Mutations in a minibinder against a bacterial nucleotidyltransferase domain protein

The target was a bacterial polymerase beta nucleotidyltransferase domain-containing protein.

Target sequence: MKYGLTETTVENICAVFARFPEIEKAILYGSRAKGNFKTGSDIDLMLCGEALTSDLRSTIASALDDLLLPYTIDLSVFNELNHAKLREHIERVGVLFYEQPSKALL

Starting minibinder sequence: SVEEVRRALIRFLEKRGYEPKVTRKGRVLAFKENGDAEEMKRLVSKKFRGVRAVRDVLLGKTVAIIFQLDENKAKVNNN

Predicted structure:
């Protein structure tokens, strides 16, 4: 179990991300990354990838919701990180959650 | 409206010790340490029409229930 999530939960989320080559990586942040989460805490994920759009984020969020996980997932896109506090938080406590396998081999 | 029913469901769950959360698609998650999912599902089905428990799961000691509301049929029963 990582970040209060079963390996199956993490695997299911990553399988969704693998369907979208535009996702180069996903960073876990918030209470689960800091280790002060509760059982019902959100899963806070920042998606990174130059080709990501708001339409893609919506499509990805819908696919995650269809997993019927017992969590809410807060999904953000890194390419416009205009919020200094969120940027600083992610740099301090963010944890690599997913990385596109084909990108890693290149 | 389905939104009024969702608010009523949230209050119903809170009165019974559940912590509610709403997903992006409007599903209601309900969390309670040492909860009884079968009892809660029965109570919800008696109080509400068009509200369905699509999944329940045990996370350690915490029961988590996922409710789906039907946009067209969701209603608080008159009892």
């Amino acid at each position: 179990m990582k970040y209060g999530l079963t390996e199956t939960t993490v695997e299911n989320i990553c399988a969704v991300f693998a369907r979208f080559p535009e996702i180069e990586k996903a960073i876990l942040y918030g209470s689960r990354a800091k280790g002060n989460f509760k059982t019902g805490s959100d899963i806070d994920l920042m998606l990174c990838g130059e080709a990501l759009t708001s339409d893609l984020r919506s499509t990805i969020a819908s696919a995650l919701d269809d997993l019927l996980l017992p969590y809410t997932i807060d999904l953000s896109v890194f390419n416009e990180l205009n919020h200094a506090k969120l940027r600083e938080h992610i740099e301090r406590v963010g944890v690599l959650f997913y990385e596109q396998p084909s990108k890693a081999l290149l | 409206s389905v939104e009024e029913v969702r608010r009523a469901l949230i209050r119903f769950l809170e009165k019974r010790g559940y912590e509610p959360k709403v997903t992006r698609k409007g599903r209601v998650l309900a969390f309670k340490e040492n909860g009884d999912a079968e009892e809660m599902k029965r109570l919800v089905s008696k109080k509400f029409r068009g509200v369905r428990a699509v999944r329940d799961v045990l996370l350690g000691k915490t029961v988590a229930i996922i409710f789906q509301l039907d946009e067209n049929k969701a209603k608080v029963n008159n009892n």

All structures and outcomes described here were computed, and none was verified by measurement.

1. The first trial took the starting design as its parent and put glutamate in place of Arg55, a residue on the binder's third strand that hydrogen-bonded to the backbone of target Leu68. The mutation was predicted to impair binding. The variant could not be placed reliably on the target, but glutamate cannot donate a hydrogen bond as arginine does, and its charge may have suited this acidic region poorly.

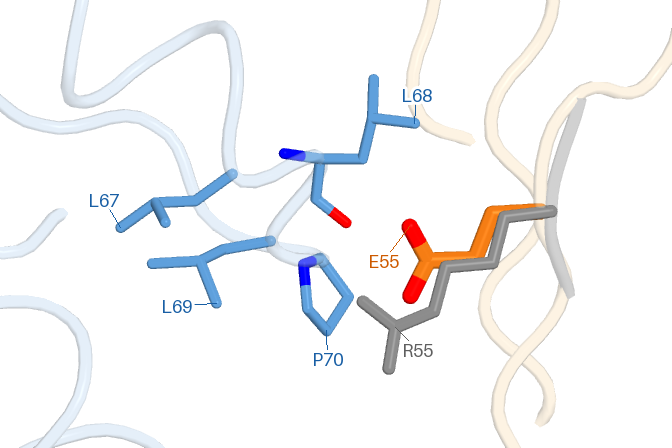
Glutamate (orange) in place of Arg55 (gray), overlaid on the parent's pose, with target Leu67, Leu68, Leu69 and Pro70 in blue. In every panel, a dashed line is a polar contact in that particular model; the text goes by what most predictions agree on, which may be fewer bonds.

2. Next came leucine in place of Phe31, on the second strand, and alanine in place of Leu59, on the third. Phe31 had rested against target Gly40 and Pro70, and Leu59 against target Thr39, Pro70 and Tyr71. This variant was predicted to bind worse, and its position on the target was uncertain. Both mutations probably removed nonpolar surface from around the proline, though their effects could not be separated.

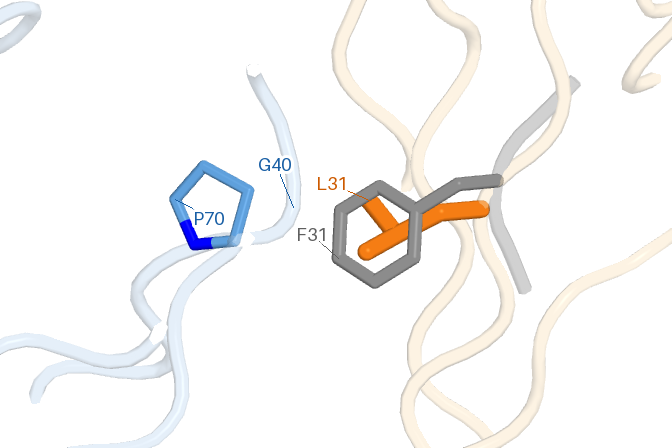
Leucine in place of Phe31, beside target Gly40 and Pro70.

3. Threonine was tried in place of Val22, a first-strand residue that only grazed target Thr72. Predicted binding was essentially unchanged, and the parent was kept. The new side chain made the same glancing contact. Threonine and valine have similar branched shapes that suit strands, so the interface presumably felt little difference.

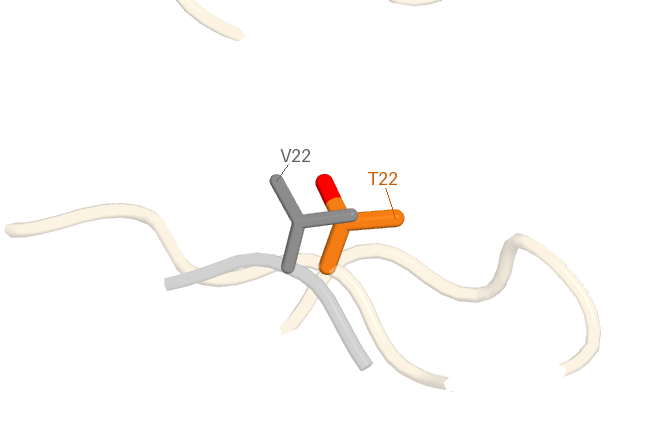
Threonine in place of Val22, with no target residue near enough to be drawn.

4. This trial put tyrosine in place of Phe31, whose ring lay against target Gly40 and Pro70. The mutation was predicted to improve binding, and the variant became the parent. Tyrosine preserved that packing and added a hydrogen bond to the backbone of Pro70. Since the two side chains differ only by a hydroxyl, that bond was the likely source of the gain.

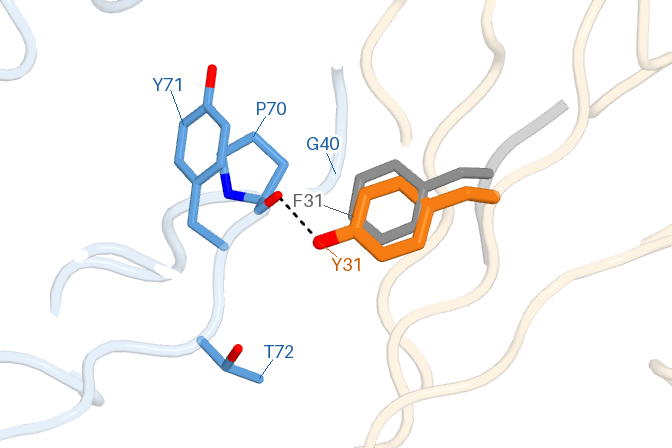
Tyrosine in place of Phe31, with target Gly40, Pro70, Tyr71 and Thr72.

5. Serine in place of Val2 was combined with valine in place of Ala64. Val2, in the first helix, had no lasting contact with the target, while Ala64, on the fourth strand, just reached target Pro70. The resulting design was predicted to bind better, and both mutations were carried forward alongside Tyr31. Ser2 still made no steady contact, but Val64 now packed against the proline. Filling a small gap there was a plausible explanation, although neither mutation was tested alone.

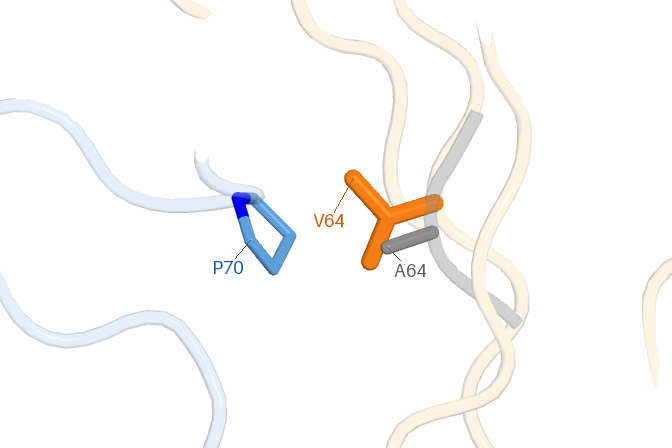
Valine in place of Ala64, next to target Pro70.

6. On the third strand, leucine went in place of Val57, another residue that leaned on target Pro70. The variant was predicted to bind about as well as the parent, so valine stayed. Leucine met the same proline and found no new partner, suggesting that this position had room for an extra carbon but little use for it.

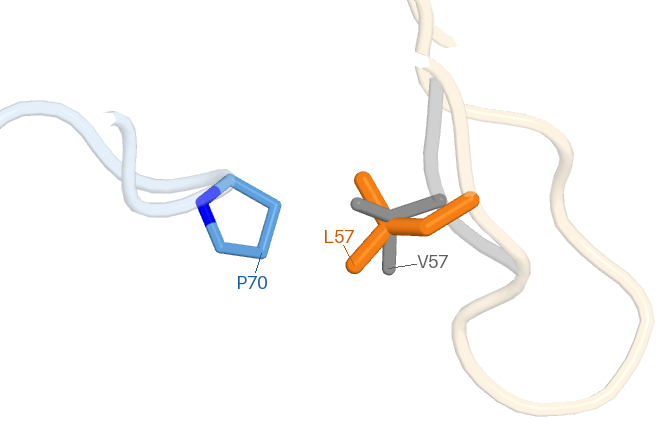
Leucine in place of Val57, next to target Pro70.

7. Aspartate was introduced in place of Arg27. From the second strand, this arginine formed salt bridges with target Asp65 and Asp66, hydrogen-bonded to the Asp65 backbone and lay against target Leu68. The charge reversal was predicted to impair binding. Asp27 retained only a faint contact with Leu68, and binder Thr23 also lost its hydrogen bond to Asp65. A short acidic side chain probably replaced attraction to the target's aspartates with repulsion.

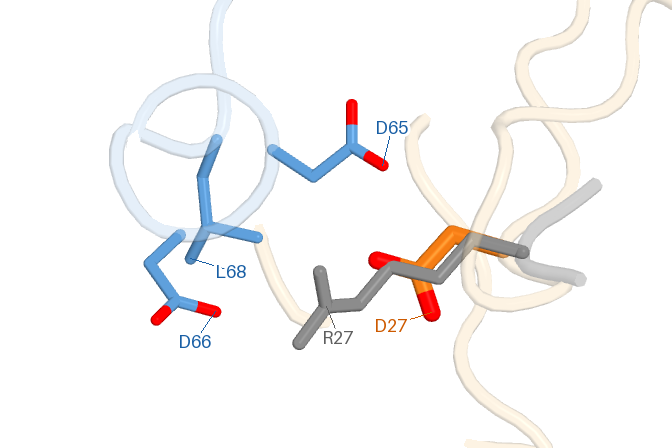
Aspartate in place of Arg27, with target Asp65, Asp66 and Leu68.

8. Back on the fourth strand, leucine was tried in place of Val64, which sat against target Pro70. The variant was predicted to bind far worse than the parent. No dependable bound arrangement emerged, so contacts could not explain the loss. Perhaps a space that accommodated alanine or valine was too tight for the longer leucine, which is also less inclined than valine to form strands.

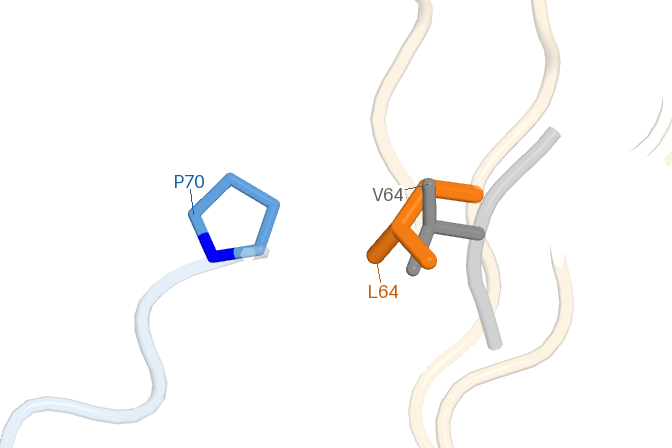
Leucine in place of Val64, beside target Pro70.

9. Further along that strand came phenylalanine in place of Ile66, a packing partner of target Leu68. This mutation was predicted to impair binding severely. Yet the ring touched more of the target, reaching Leu69 and Pro70 as well as Leu68, so the contacts alone did not account for the result. A bulky, rigid ring may have crowded the target loop or the neighboring binder side chains.

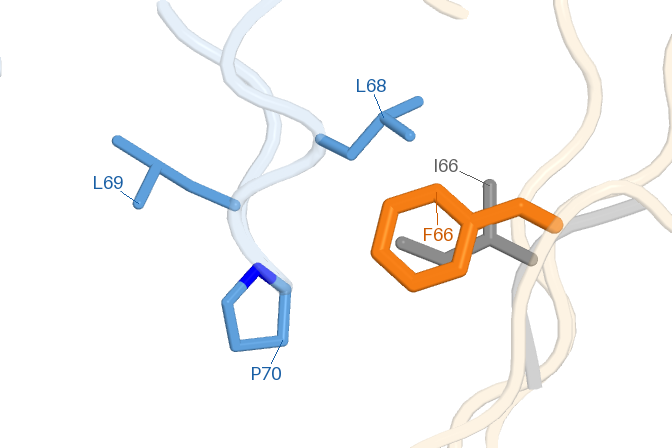
Phenylalanine in place of Ile66, with target Leu68, Leu69 and Pro70.

10. This trial paired tryptophan in place of Arg24 with glutamate in place of Leu29. In the parent, the loop residue Arg24 formed a salt bridge with target Asp74, touched target Leu75 and bonded to its backbone, while lying near the like charge of target Arg57. Leu29, on the second strand, covered target Pro70 and Tyr71. Together the mutations were predicted to impair binding greatly, and the geometry of the complex was left unresolved. Burying a charge against those rings could have been costly, as could the bulk of tryptophan, but the trial did not distinguish them.

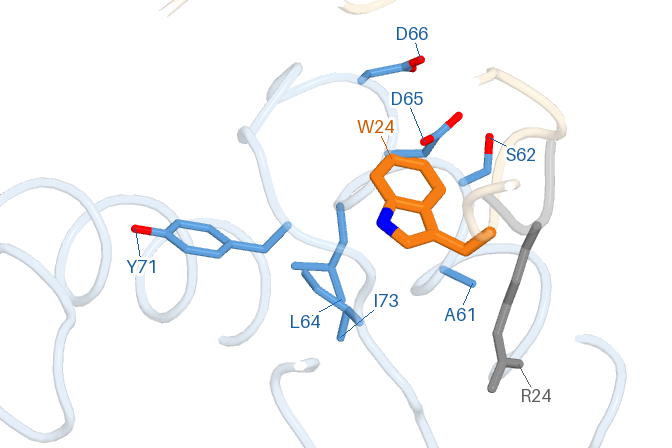
Tryptophan in place of Arg24, overlaid on the parent's pose, with target residues including Ala61, Ser62, Asp65 and Tyr71.

11. Asparagine went in place of Leu59, which nestled among target Thr39, Pro70 and Tyr71. The design was predicted to bind much worse. Asn59 still touched Thr39 and gained a hydrogen bond to Tyr71, but no longer packed against either ring. The new bond apparently could not repay the lost hydrophobic contact, perhaps because an amide already makes good hydrogen bonds with water.

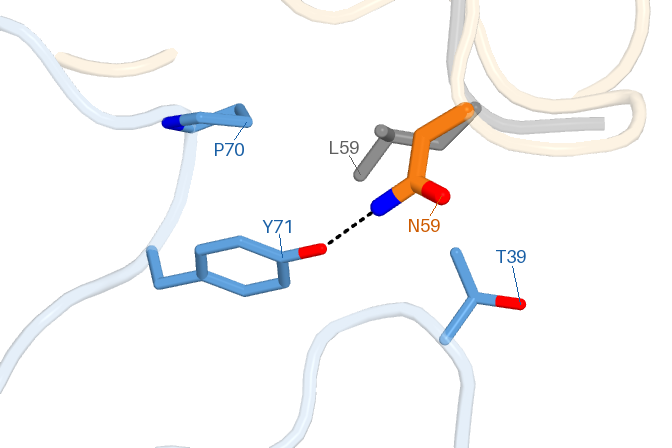
Asparagine in place of Leu59, with target Thr39, Pro70 and Tyr71.

12. On the first strand, glycine was put in place of Lys21. The lysine made a salt bridge with target Asp42, bonded to the backbone of target Gly40 and lay along target Thr72. This mutation was predicted to impair binding sharply. Only a marginal contact with Thr72 remained, and binder Arg27 lost its salt bridge with target Asp66. Removing the side chain likely took away a polar anchor, and glycine's flexibility may also have loosened the strand.

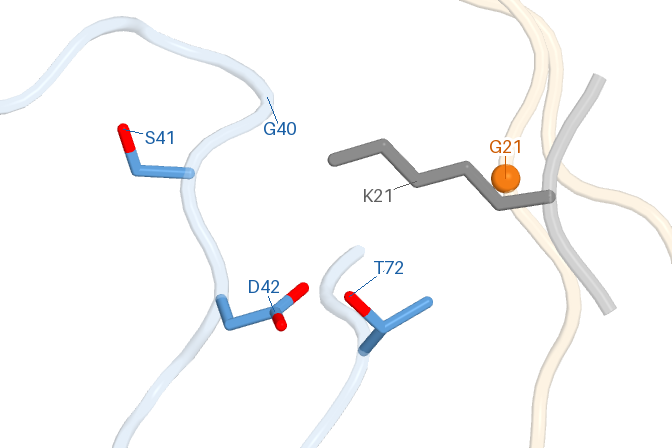
Glycine in place of Lys21, with target Gly40, Ser41, Asp42 and Thr72.

13. Methionine was then tested in place of Tyr31, which rested on target Gly40 and hydrogen-bonded to the backbone of target Pro70. Compared with the parent, the variant was predicted to bind worse. Methionine kept the Gly40 contact but had no hydroxyl to offer the backbone. Like the earlier comparison with phenylalanine, this suggested that the position benefited from a hydrogen-bond donor held on a rigid ring.

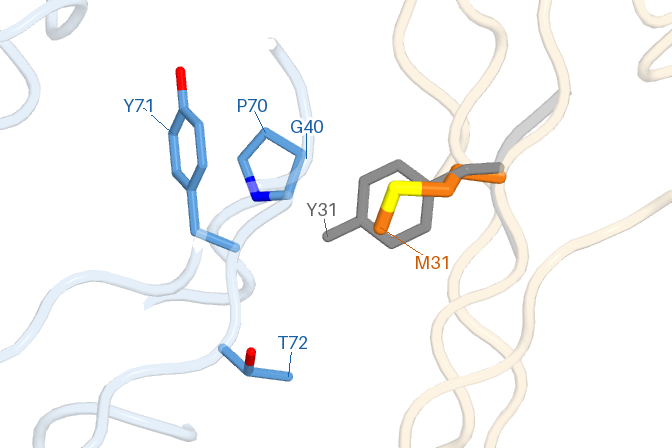
Methionine in place of Tyr31, with target Gly40, Pro70, Tyr71 and Thr72.

14. Lysine in place of Thr23 came together with arginine in place of Lys25. Thr23, on the first strand, touched and hydrogen-bonded to target Asp65, while Lys25, in the following loop, lay against target Ser62 and Asp65. The double mutant was predicted to bind far worse. Lys23 nevertheless formed a salt bridge with Asp65 and bonded to the backbone of target Tyr71, and Arg25 paired with target Asp66. However, the earlier packing at both positions disappeared, as did that of binder Lys21 against target Thr72. The larger side chains may have gained charge pairs at the expense of close fit, though neither could be blamed individually.

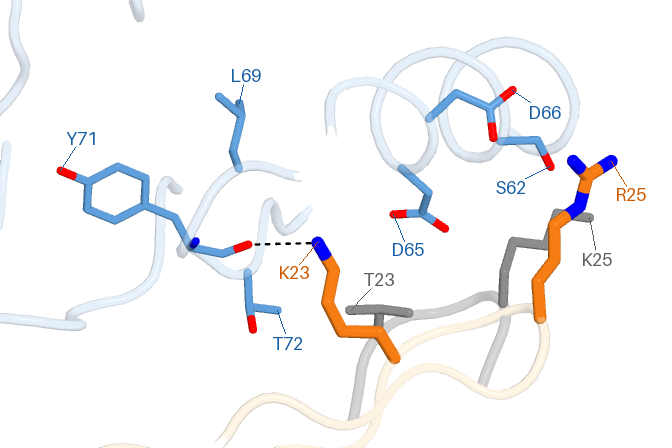
Lysine in place of Thr23 and arginine in place of Lys25, with target residues including Ser62, Asp65, Asp66 and Tyr71.

15. Threonine was tried in place of Lys25, the loop residue lying against target Ser62 and Asp65. The mutation was predicted to leave binding about the same and was not carried forward. Thr25 kept both contacts and hydrogen-bonded to Asp65 through its backbone and its side chain. A positive charge thus seemed dispensable here, with the new bonds perhaps making up for its loss.

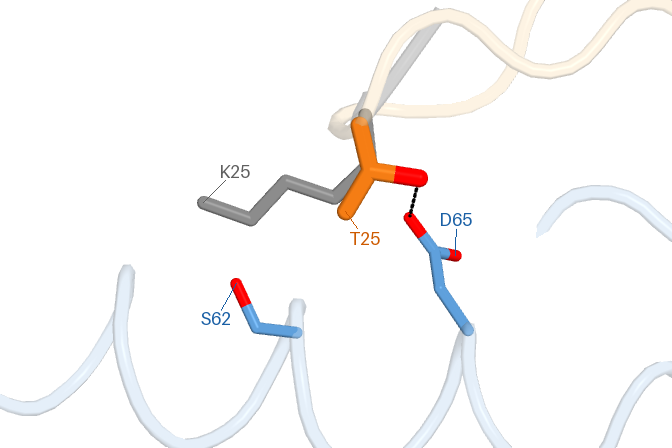
Threonine in place of Lys25, beside target Ser62 and Asp65.

16. Tyrosine went in place of Leu29, which covered target Pro70 and Tyr71. This variant was predicted to bind worse. Tyr29 kept those partners, reached target Thr72 and added a hydrogen bond to the backbone of target Leu69, so the contacts offered no clear explanation. Accommodating the larger ring, or stripping water from its hydroxyl, may have cost more than the new interactions returned.

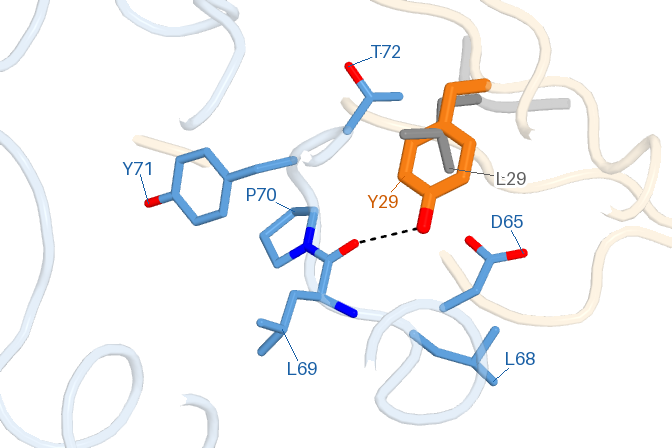
Tyrosine in place of Leu29, with target residues including Leu69, Pro70, Tyr71 and Thr72.

17. Valine was put in place of Arg24, the loop residue that engaged target Asp74 and Leu75 while sitting close to the positively charged target Arg57. The mutation was predicted to improve binding and was kept. Val24 gave up the salt bridge and backbone hydrogen bond and settled against Ala61 and Asp65 on the target's helix. Relief of charge repulsion, together with compact packing, probably outweighed the lost polar contacts.

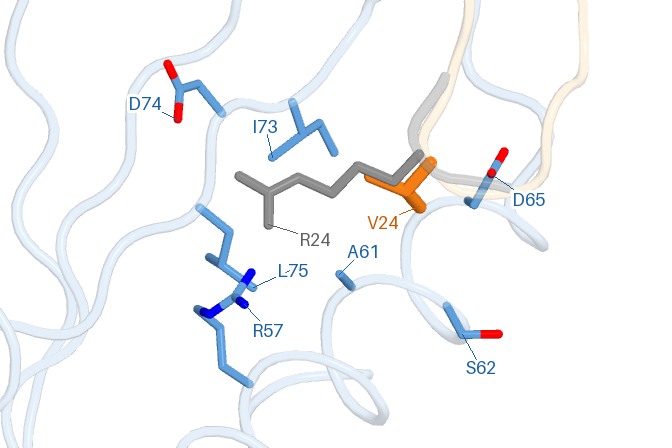
Valine in place of Arg24, with target residues including Arg57, Ala61, Asp65, Asp74 and Leu75.

The best design overall came from that last trial and was predicted to bind far better than the starting design. It carried serine in place of Val2, valine in place of Arg24, tyrosine in place of Phe31 and valine in place of Ala64.

Final sequence: SSEEVRRALIRFLEKRGYEPKVTVKGRVLAYKENGDAEEMKRLVSKKFRGVRAVRDVLLGKTVVIIFQLDENKAKVNNN

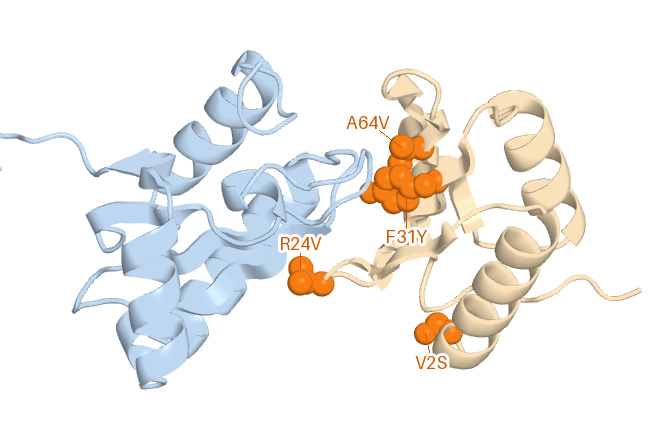
The final complex, with the target in pale blue, the binder in pale orange and the side chains that differ from the start as orange spheres.

Taken together, the predictions favored a binder whose strands fitted a nonpolar surface closely around the target loop from Leu68 to Tyr71. Binder Leu29, Val57, Leu59 and Val64 surrounded target Pro70, while binder Val54 and Ile66 met target Leu68. Moderately sized aliphatic side chains suited this patch, with either valine or leucine accepted at binder position 57. At position 31 the preference was for tyrosine, which combined packing with a hydrogen bond to the target backbone.

Around that center, the predictions favored long, basic side chains at particular binder positions: Lys21 for target Asp42 and the Gly40 backbone, Arg27 for target Asp65 and Asp66, and Arg55 for the backbone of target Leu68. Facing the target's helix, the best design used a small hydrogen-bonding residue at position 23 and a compact, uncharged one at 24, while lysine and threonine had served about equally at 25.

The predictions argued against making binder positions 27 or 55 acidic, removing the side chain at 21, making 59 polar, or adding bulk at 29, 64 or 66, or at 23 and 25 together. Extra contacts alone were a poor guide to predicted binding, and new hydrogen bonds or salt bridges did not appear to be worth disturbing a close fit.